Engineer: The target is a LOB domain-containing protein from Solanum subgen. Lycopersicon: MNDAGARGKCATCKYQRKRCQENCPLAQFFPSNKFEDFQNVSRLYKVSTIIEMLNTVADNEKMAKMVETLILEAKIRSENPVYGSIAIQNKLKLQIEETMKEIDLVRKTTDYFKEL

The starting nanobody, numbered sequentially along its chain, is: QVQLQESGGGLVQAGGSLRLSCKASGITVSRLRMTWYRQAPGKERELVALIIPDGGTNTVDSVKGRFTISRDNVQNTVYLEMNNLKPEDTAVYYCNAISFEASVGYWGQGTQVTVSS

Here is the predicted structure of the unmutated complex.
Amino acid sequence: MNDAGARGKCATCKYQRKRCQENCPLAQFFPSNKFEDFQNVSRLYKVSTIIEMLNTVADNEKMAKMVETLILEAKIRSENPVYGSIAIQNKLKLQIEETMKEIDLVRKTTDYFKEL
Amino acid sequence: QVQLQESGGGLVQAGGSLRLSCKASGITVSRLRMTWYRQAPGKERELVALIIPDGGTNTVDSVKGRFTISRDNVQNTVYLEMNNLKPEDTAVYYCNAISFEASVGYWGQGTQVTVSS
């Protein structure tokens, strides 16, 4: 059983304190240099939920886009941990809405391919 | 102990059909992300088609309408039905299995498909 070696543990395996094998499929989405990004995402979603999200997408390009969107959402929340003021809430709401529009486009594109 | 064995490749004339099989042991194909890749000489390995546990599938545009991925959970086997084959489909075809839960991926050894003019 091969370890990640010179690549280093991917962020998900490091977070879970698991052996990261050379062929680990999560390394492409959460490489070792994205550990902080993964920590941010894991504060919003359990690792099992992140994996479930990945499992539902039948398109590798859309999986990468979804991960990018999750990282962005999580970074916004980590940089603004208190959402007490109306101004902060409105700014984040607008950013979330734009991200959700992109996620919805991915879902619609996936549904479109299923119908072809 | 985990093994993916591709079969069904061979030489076929353009316009012909082949069905590739990927028989798995040590893993259950219905619980994994199963993908067919191909690699032509001098080119990078590219995704062809995939099937996910819920049964959803996707095929790349260059083979859409000609190739169909499916699986047989009783035989623990994944198939790639290839119709209307073209010379540009010539490649070694690889079966791949991914478990995000277990953080592992597996590759078969590949089967050659050669499409003559």
């Amino acid at each position: 059983m091969n370890d990640a070696g010179a690549r280093g543990k991917c962020a998900t395996c490091k977070y879970q304190r698991k052996r990261c094998q050379e062929n680990c499929p999560l390394a492409q989405f959460f490489p070792s240099n994205k550990f902080e990004d993964f920590q941010n995402v894991s504060r919003l979603y359990k690792v099992s939920t992140i994996i479930e999200m990945l499992n539902t997408v039948a398109d590798n390009e859309k999986m990468a886009k979804m991960v990018e969107t999750l990282i962005l959402e999580a970074k916004i929340r980590s940089e603004n941990p208190v959402y007490g003021s109306i101004a902060i809430q409105n700014k984040l709401k607008l950013q979330i809405e734009e991200t959700m529009k992109e996620i919805d486009l991915v879902r619609k594109t996936t549904d479109y391919f299923k119908e072809l | 102990q985990v093994q993916l064995q591709e079969s069904g490749g061979g030489l076929v004339q353009a316009g012909g059909s082949l069905r590739l099989s990927c028989k798995a042991s040590g893993i259950t194909v219905s619980r994994l992300r199963m993908t067919w890749y191909r690699q032509a000489p001098g080119k990078e390995r590219e995704l062809v088609a995939l099937i996910i546990p819920d049964g959803g599938t996707n095929t790349v545009d260059s083979v859409k309408g000609r190739f169909t991925i499916s699986r047989d959970n009783v035989q623990n086997t994944v198939y790639l039905e290839m119709n209307n084959l073209k010379p540009e489909d010539t490649a070694v075809y690889y079966c791949n299995a991914i478990s995000f839960e277990a953080s592992v991926g597996y590759w078969g050894q590949g089967t050659q498909v050669t499409v003559s003019s």

Analyst: All structures and binding outcomes here are computed predictions, not measurements.

Engineer: The first variant pairs I98N with S99R in the binder's CDR3. I98 rests against the target's P25, which S99 only grazes. What happens?

Analyst: Computed binding goes down sharply, and no reliable pose emerges. Losing a nonpolar contact or adding a bulky charge could be responsible.

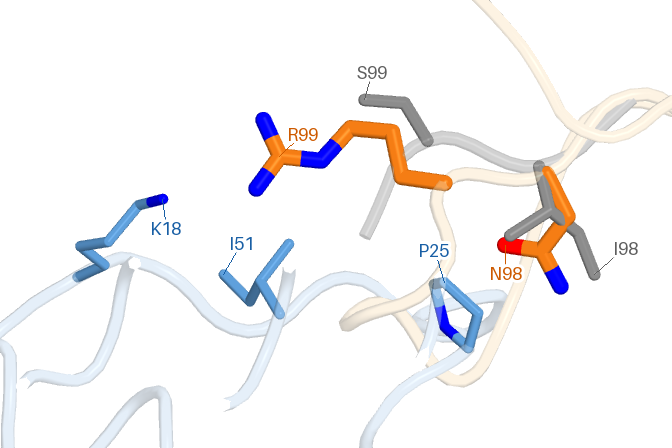
I98N and S99R overlaid on the earlier pose near target K18, P25 and I51, with old side chains gray, new ones orange and target residues blue. Here and below, any dashes link polar atoms that lie close in one sampled model; the text goes by what most predictions agree on, which may be fewer bonds.

Engineer: What about I98F, at that same contact with P25?

Analyst: It is predicted to impair binding severely, leaving the pose uncertain. Phenylalanine is still hydrophobic, so isoleucine's size or shape probably matters.

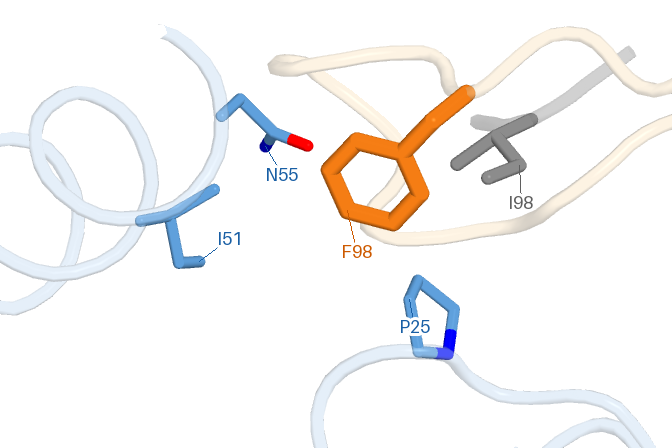
I98F with target P25, I51 and N55.

Engineer: In CDR2, N58 lies against the target's A58 and hydrogen-bonds to its backbone and to D59. How does N58V fare?

Analyst: It is computed to be strongly unfavorable. Valine touches both residues but makes neither bond, the likely cost. Binder R33 gains a bond to the A58 backbone, while G105 loses its backbone-to-backbone bond with target N23.

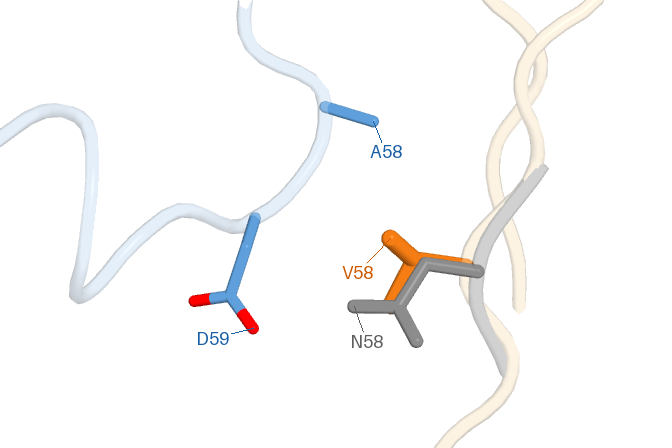
N58V with target A58 and D59, the old binder overlaid on the new pose.

Engineer: Next come S103G and G105L in CDR3. S103 brushes the target's C13, K18, C24, P25 and L26, and the G105 backbone hydrogen-bonds to N23.

Analyst: Computed binding goes down. G103 skims Q21, C24 and P25, and L105 leans on N23 without the hydrogen bonds. Their loss may matter, though the substitutions can't be separated.

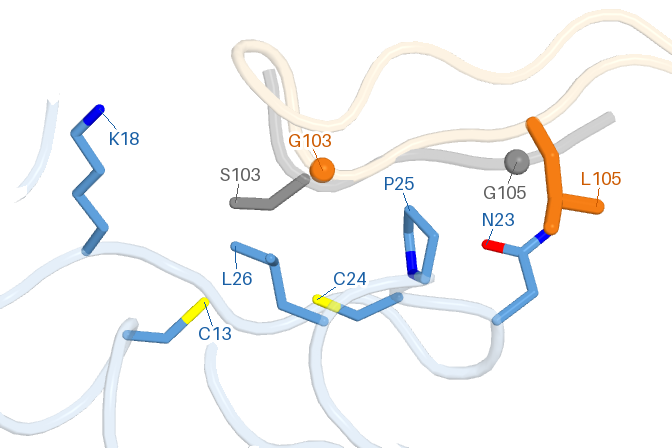
S103G and G105L with target C13, K18 and N23 to L26.

Engineer: And R33Q with E101M? R33, in CDR1, bonds to the target's V57 backbone and contacts M63. E101, in CDR3, contacts I51 and bonds to N55 and, through its backbone, K18.

Analyst: The pair is predicted to impair binding greatly, with no dependable pose. Two charged, hydrogen-bonding side chains go at once, and either might be needed.

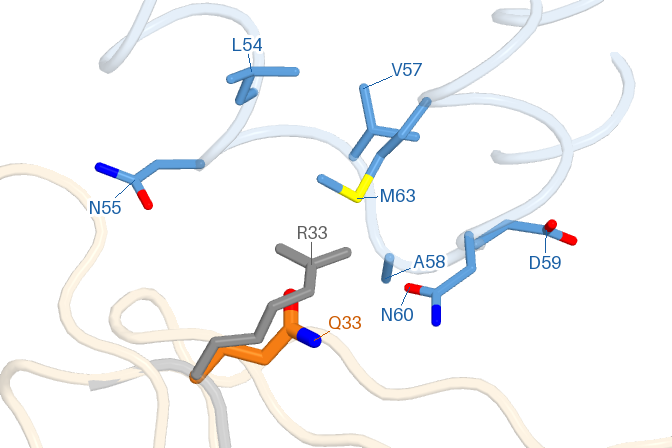
R33Q overlaid on the earlier pose, near target V57, N60 and M63.

Engineer: Suppose R33K replaces that arginine by V57 and M63, with S99D at the light contact with P25?

Analyst: Computed binding falls steeply, and the pose is unresolved. Lysine keeps the charge but may lack arginine's reach and bonding geometry; the new aspartate could equally be responsible.

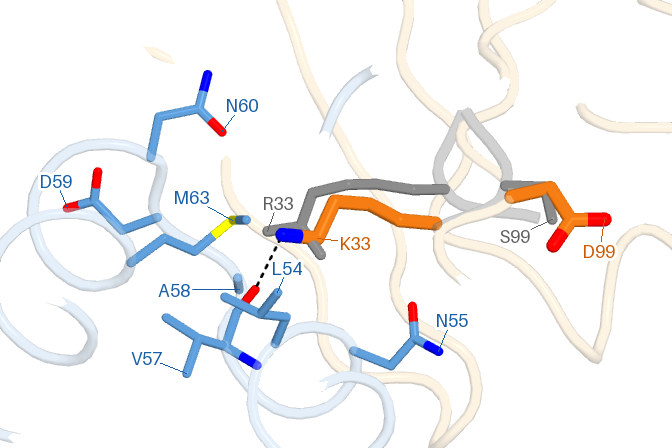
The R33K, S99D variant near target V57, N60 and M63.

Engineer: Binder I52, in CDR2, sits against the target's T56 and A58. What does I52L do?

Analyst: It is computed to be unfavorable. Leucine only skims N55 and A58, and R33 loses its contact with M63. Isoleucine's branch near the backbone seems to fit this surface better.

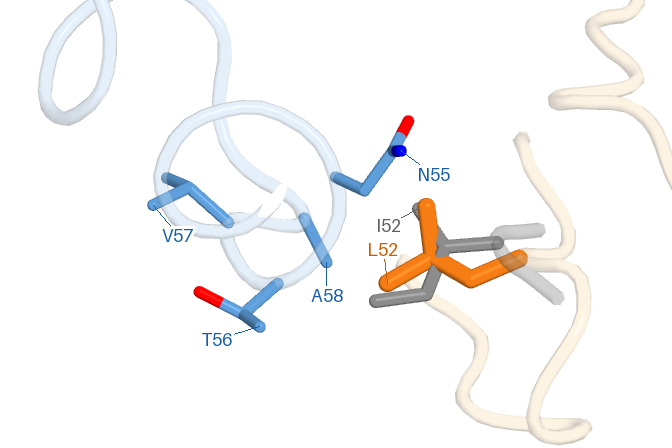
I52L with target N55, T56, V57 and A58.

Engineer: F100, in CDR3, nestles among the target's P25, L26, F29, I51, L54 and M63. How about F100V?

Analyst: Computed binding drops a long way, with no trustworthy pose. Valine is probably too small to span that hydrophobic patch.

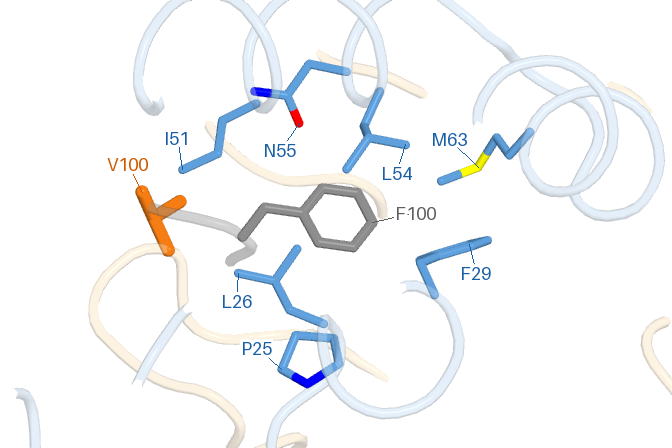
F100V overlaid on the earlier pose, near target L26, F29, I51 and L54.

Engineer: Take F100L in that patch, with E101I replacing the glutamate that bonds to target N55.

Analyst: This is computed to be highly unfavorable, and no clear pose forms. Both side chains are hydrophobic, but the ring and a polar group are gone, and either loss could explain it.

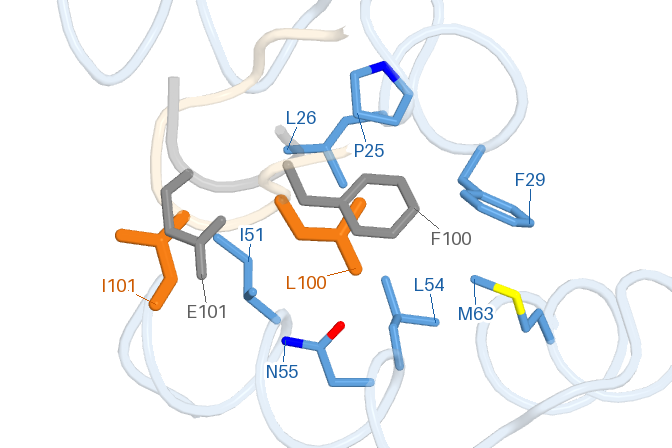
The F100L, E101I variant near target F29, I51, L54 and N55.

Engineer: V104, in CDR3, only lightly touches the target's Q21, N23 and P25. What comes of V104S?

Analyst: It is predicted to impair binding markedly. Serine still grazes N23 and P25, but neighboring G105 loses its backbone-to-backbone bond with N23. The loop may be disturbed, though the contacts hardly explain so large an effect.

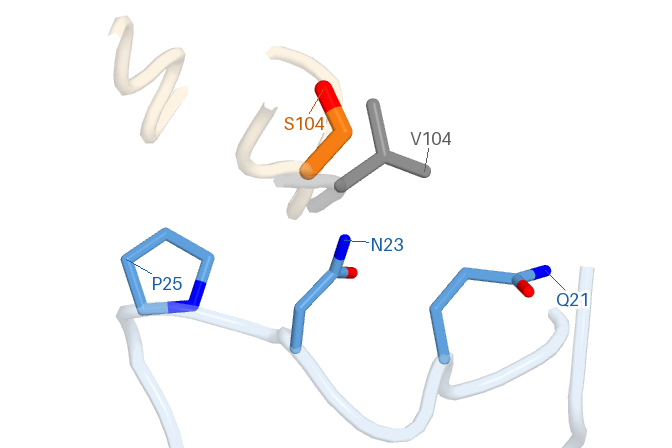
V104S with target Q21, N23 and P25.

Engineer: What of F100M with E101D, again changing the ring in the hydrophobic patch and the glutamate by I51 and N55?

Analyst: Computed binding goes far down, without a settled pose. Flexible methionine may not replace a flat ring, or aspartate may be too short.

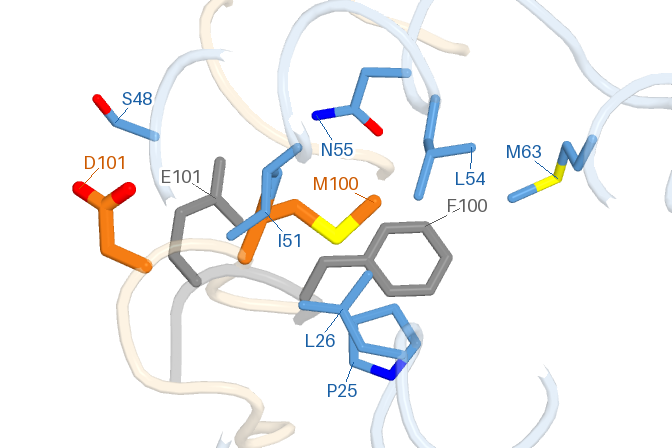
The F100M, E101D variant near target L26, I51, L54 and N55.

Engineer: And F100Q alone, in that same patch?

Analyst: It is computed to be very unfavorable, and the pose shifts. Glutamine lies against the target's S48, I51 and E52 and bonds to N55. Binder R33 and I98 also reach N55, while E101 loses I51 and N55. The polar contacts apparently can't make up for leaving the hydrophobic patch.

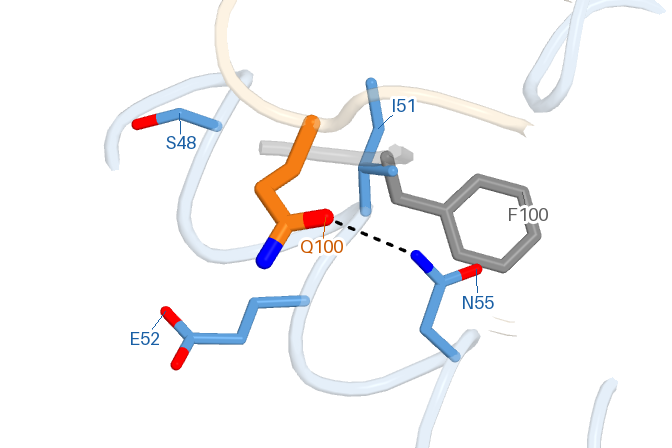
F100Q with target S48, I51, E52 and N55, the old binder overlaid on the new pose.

Engineer: S103A changes the serine that brushes the target's C13, K18 and C24 to L26. What is the result?

Analyst: It is predicted to improve binding, so this becomes the best design so far. Alanine lightly touches C13, C24, P25 and L26, while F100 loses its contact with I51. The contacts don't explain the gain, but a methyl may suit these mostly nonpolar neighbors better than a hydroxyl.

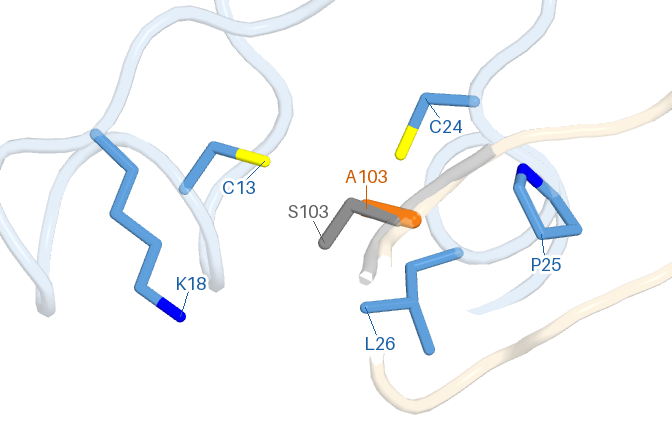
S103A with target C13, K18, C24, P25 and L26.

Engineer: With A103 carried forward, what does N58H do to the binder's hydrogen bonds with target A58 and D59?

Analyst: Computed binding goes down. Histidine touches A58 but makes neither bond, although F100 regains I51. As with valine, losing asparagine's bonding is the likely cause.

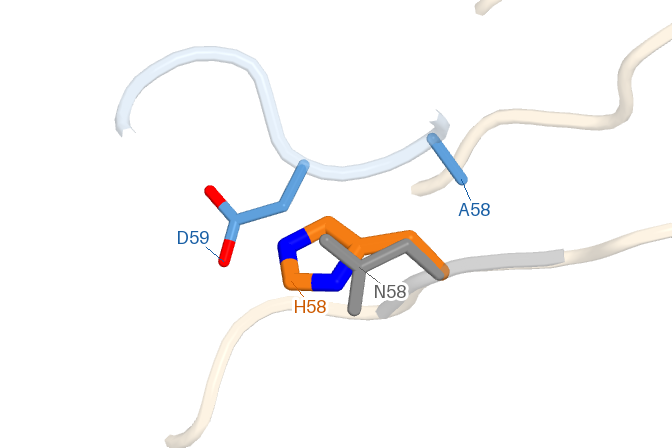
N58H with target A58 and D59, the old binder overlaid on the new pose.

Engineer: Now V104A with G105N. V104 skims the target's Q21, N23 and P25, and the G105 backbone bonds to N23.

Analyst: The pair is computed to be favorable, and both join A103 in the best design so far. A104 grazes Q21 and P25. N105 keeps the backbone bond, rests against N23 and adds a bond to that residue's backbone. Elsewhere, I52 gains target V57 and F100 regains I51, while N58 loses its D59 bond. A firmer hold on N23 is plausible, but neither substitution can be credited alone.

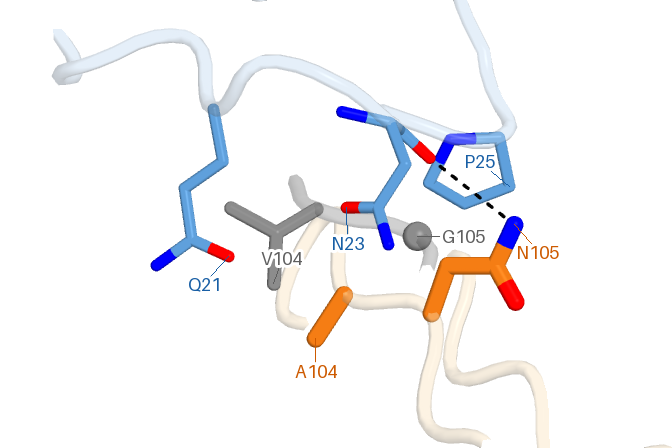
V104A and G105N with target Q21, N23 and P25.

Engineer: On that design, F100 touches the target's P25, L26, F29, I51, L54 and M63. How does F100W do?

Analyst: It is predicted to impair binding. Tryptophan keeps all those contacts and adds N55, so they don't account for the drop. The larger ring may fit less comfortably.

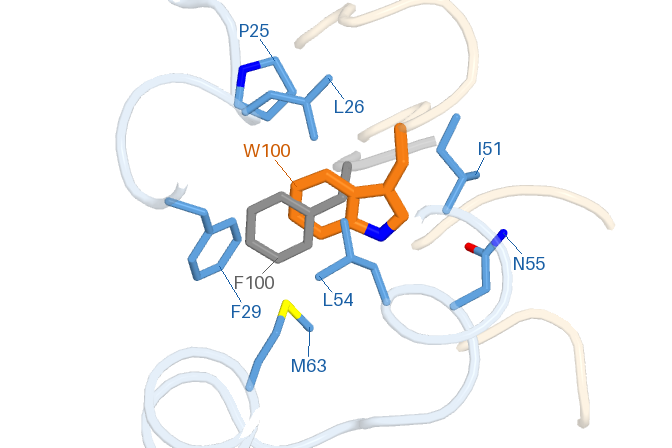
F100W with target P25, L26, F29, I51, L54, N55 and M63.

Engineer: Binder A103 lightly touches the target's C13, Q21 and C24 to L26. What about A103L?

Analyst: Computed binding goes down heavily. Leucine presses against C13, K18 and L26, and E101 loses its backbone bond to K18. The bulk probably nudges CDR3 out of place.

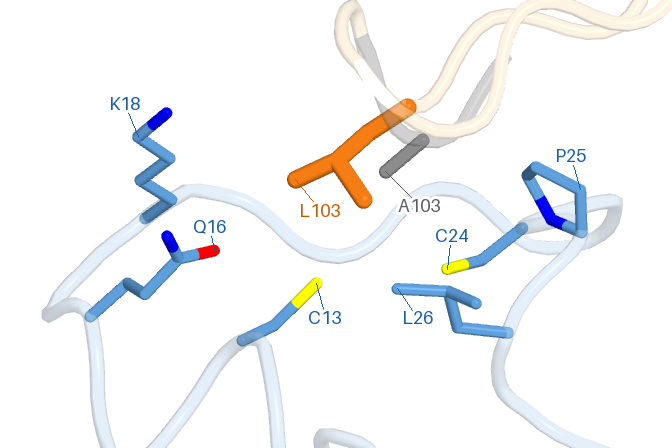
A103L with target C13, Q16, K18 and C24 to L26.

Engineer: And A103N at that site, with D54S in CDR2, where the aspartate has no steady target contact?

Analyst: Together they are computed to be unfavorable. S54 makes no steady contact either, while N103 meets the target's C13 and bonds to Q16. Asparagine may be too large or polar there, though D54S could contribute.

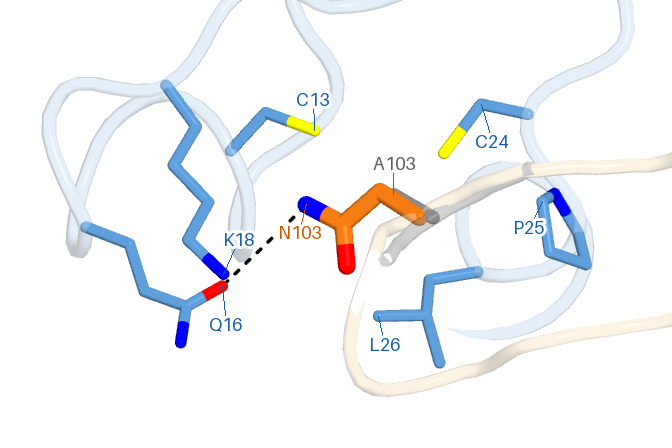
A103N with target C13, Q16, K18 and C24 to L26.

Engineer: Binder R33 now bonds to the target's N60 as well as the V57 backbone, and contacts M63. What does R33Q do by itself?

Analyst: It is predicted to impair binding drastically, and no convincing pose remains. This isolates the arginine, whose length and multiple hydrogen-bond donors glutamine probably can't match.

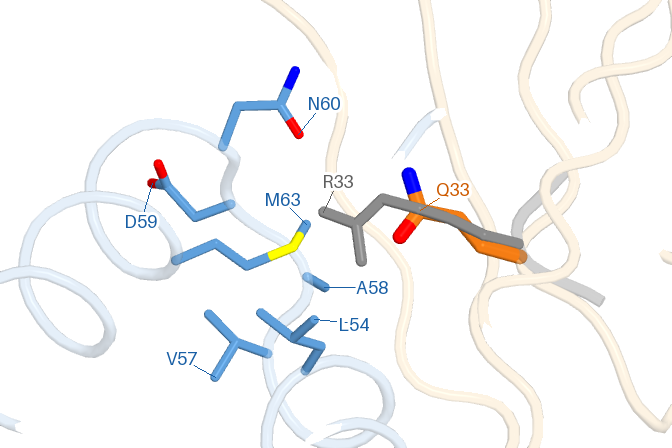
R33Q near target V57, N60 and M63.

Engineer: Which design is best overall?

Analyst: The one carrying S103A, V104A and G105N. Its computed binding is far above the start's, and its interface is confidently predicted: QVQLQESGGGLVQAGGSLRLSCKASGITVSRLRMTWYRQAPGKERELVALIIPDGGTNTVDSVKGRFTISRDNVQNTVYLEMNNLKPEDTAVYYCNAISFEAAANYWGQGTQVTVSS

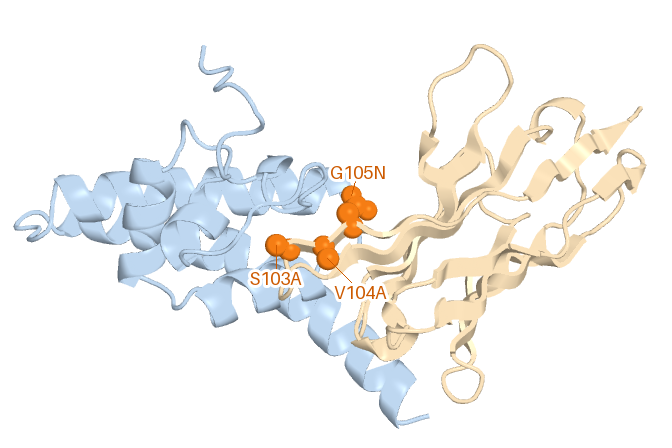
The whole final complex, target pale blue and binder pale orange, with side chains that differ from the start as orange spheres.

Engineer: So what does this target want from a binder?

Analyst: The predictions favor phenylalanine at binder position 100, filling the hydrophobic patch of target P25, L26, F29, I51, L54 and M63, with I98 against P25. Along the target's T56 to M63, they favor arginine at 33 and asparagine at 58 for backbone hydrogen bonds, and isoleucine at 52 for packing, beside L50. E101 stays by target K18 and I51, though it is never changed alone. Near the target's C13 to L26, they favor a small nonpolar alanine at 103, and alanine at 104 paired with an asparagine at 105 that bonds to N23.

They disfavor smaller, polar or larger replacements for F100, an aromatic ring at 98, bulk at 103, serine at 104, leucine at 52, and giving up the hydrogen bonds that R33 and N58 make to the target's backbone.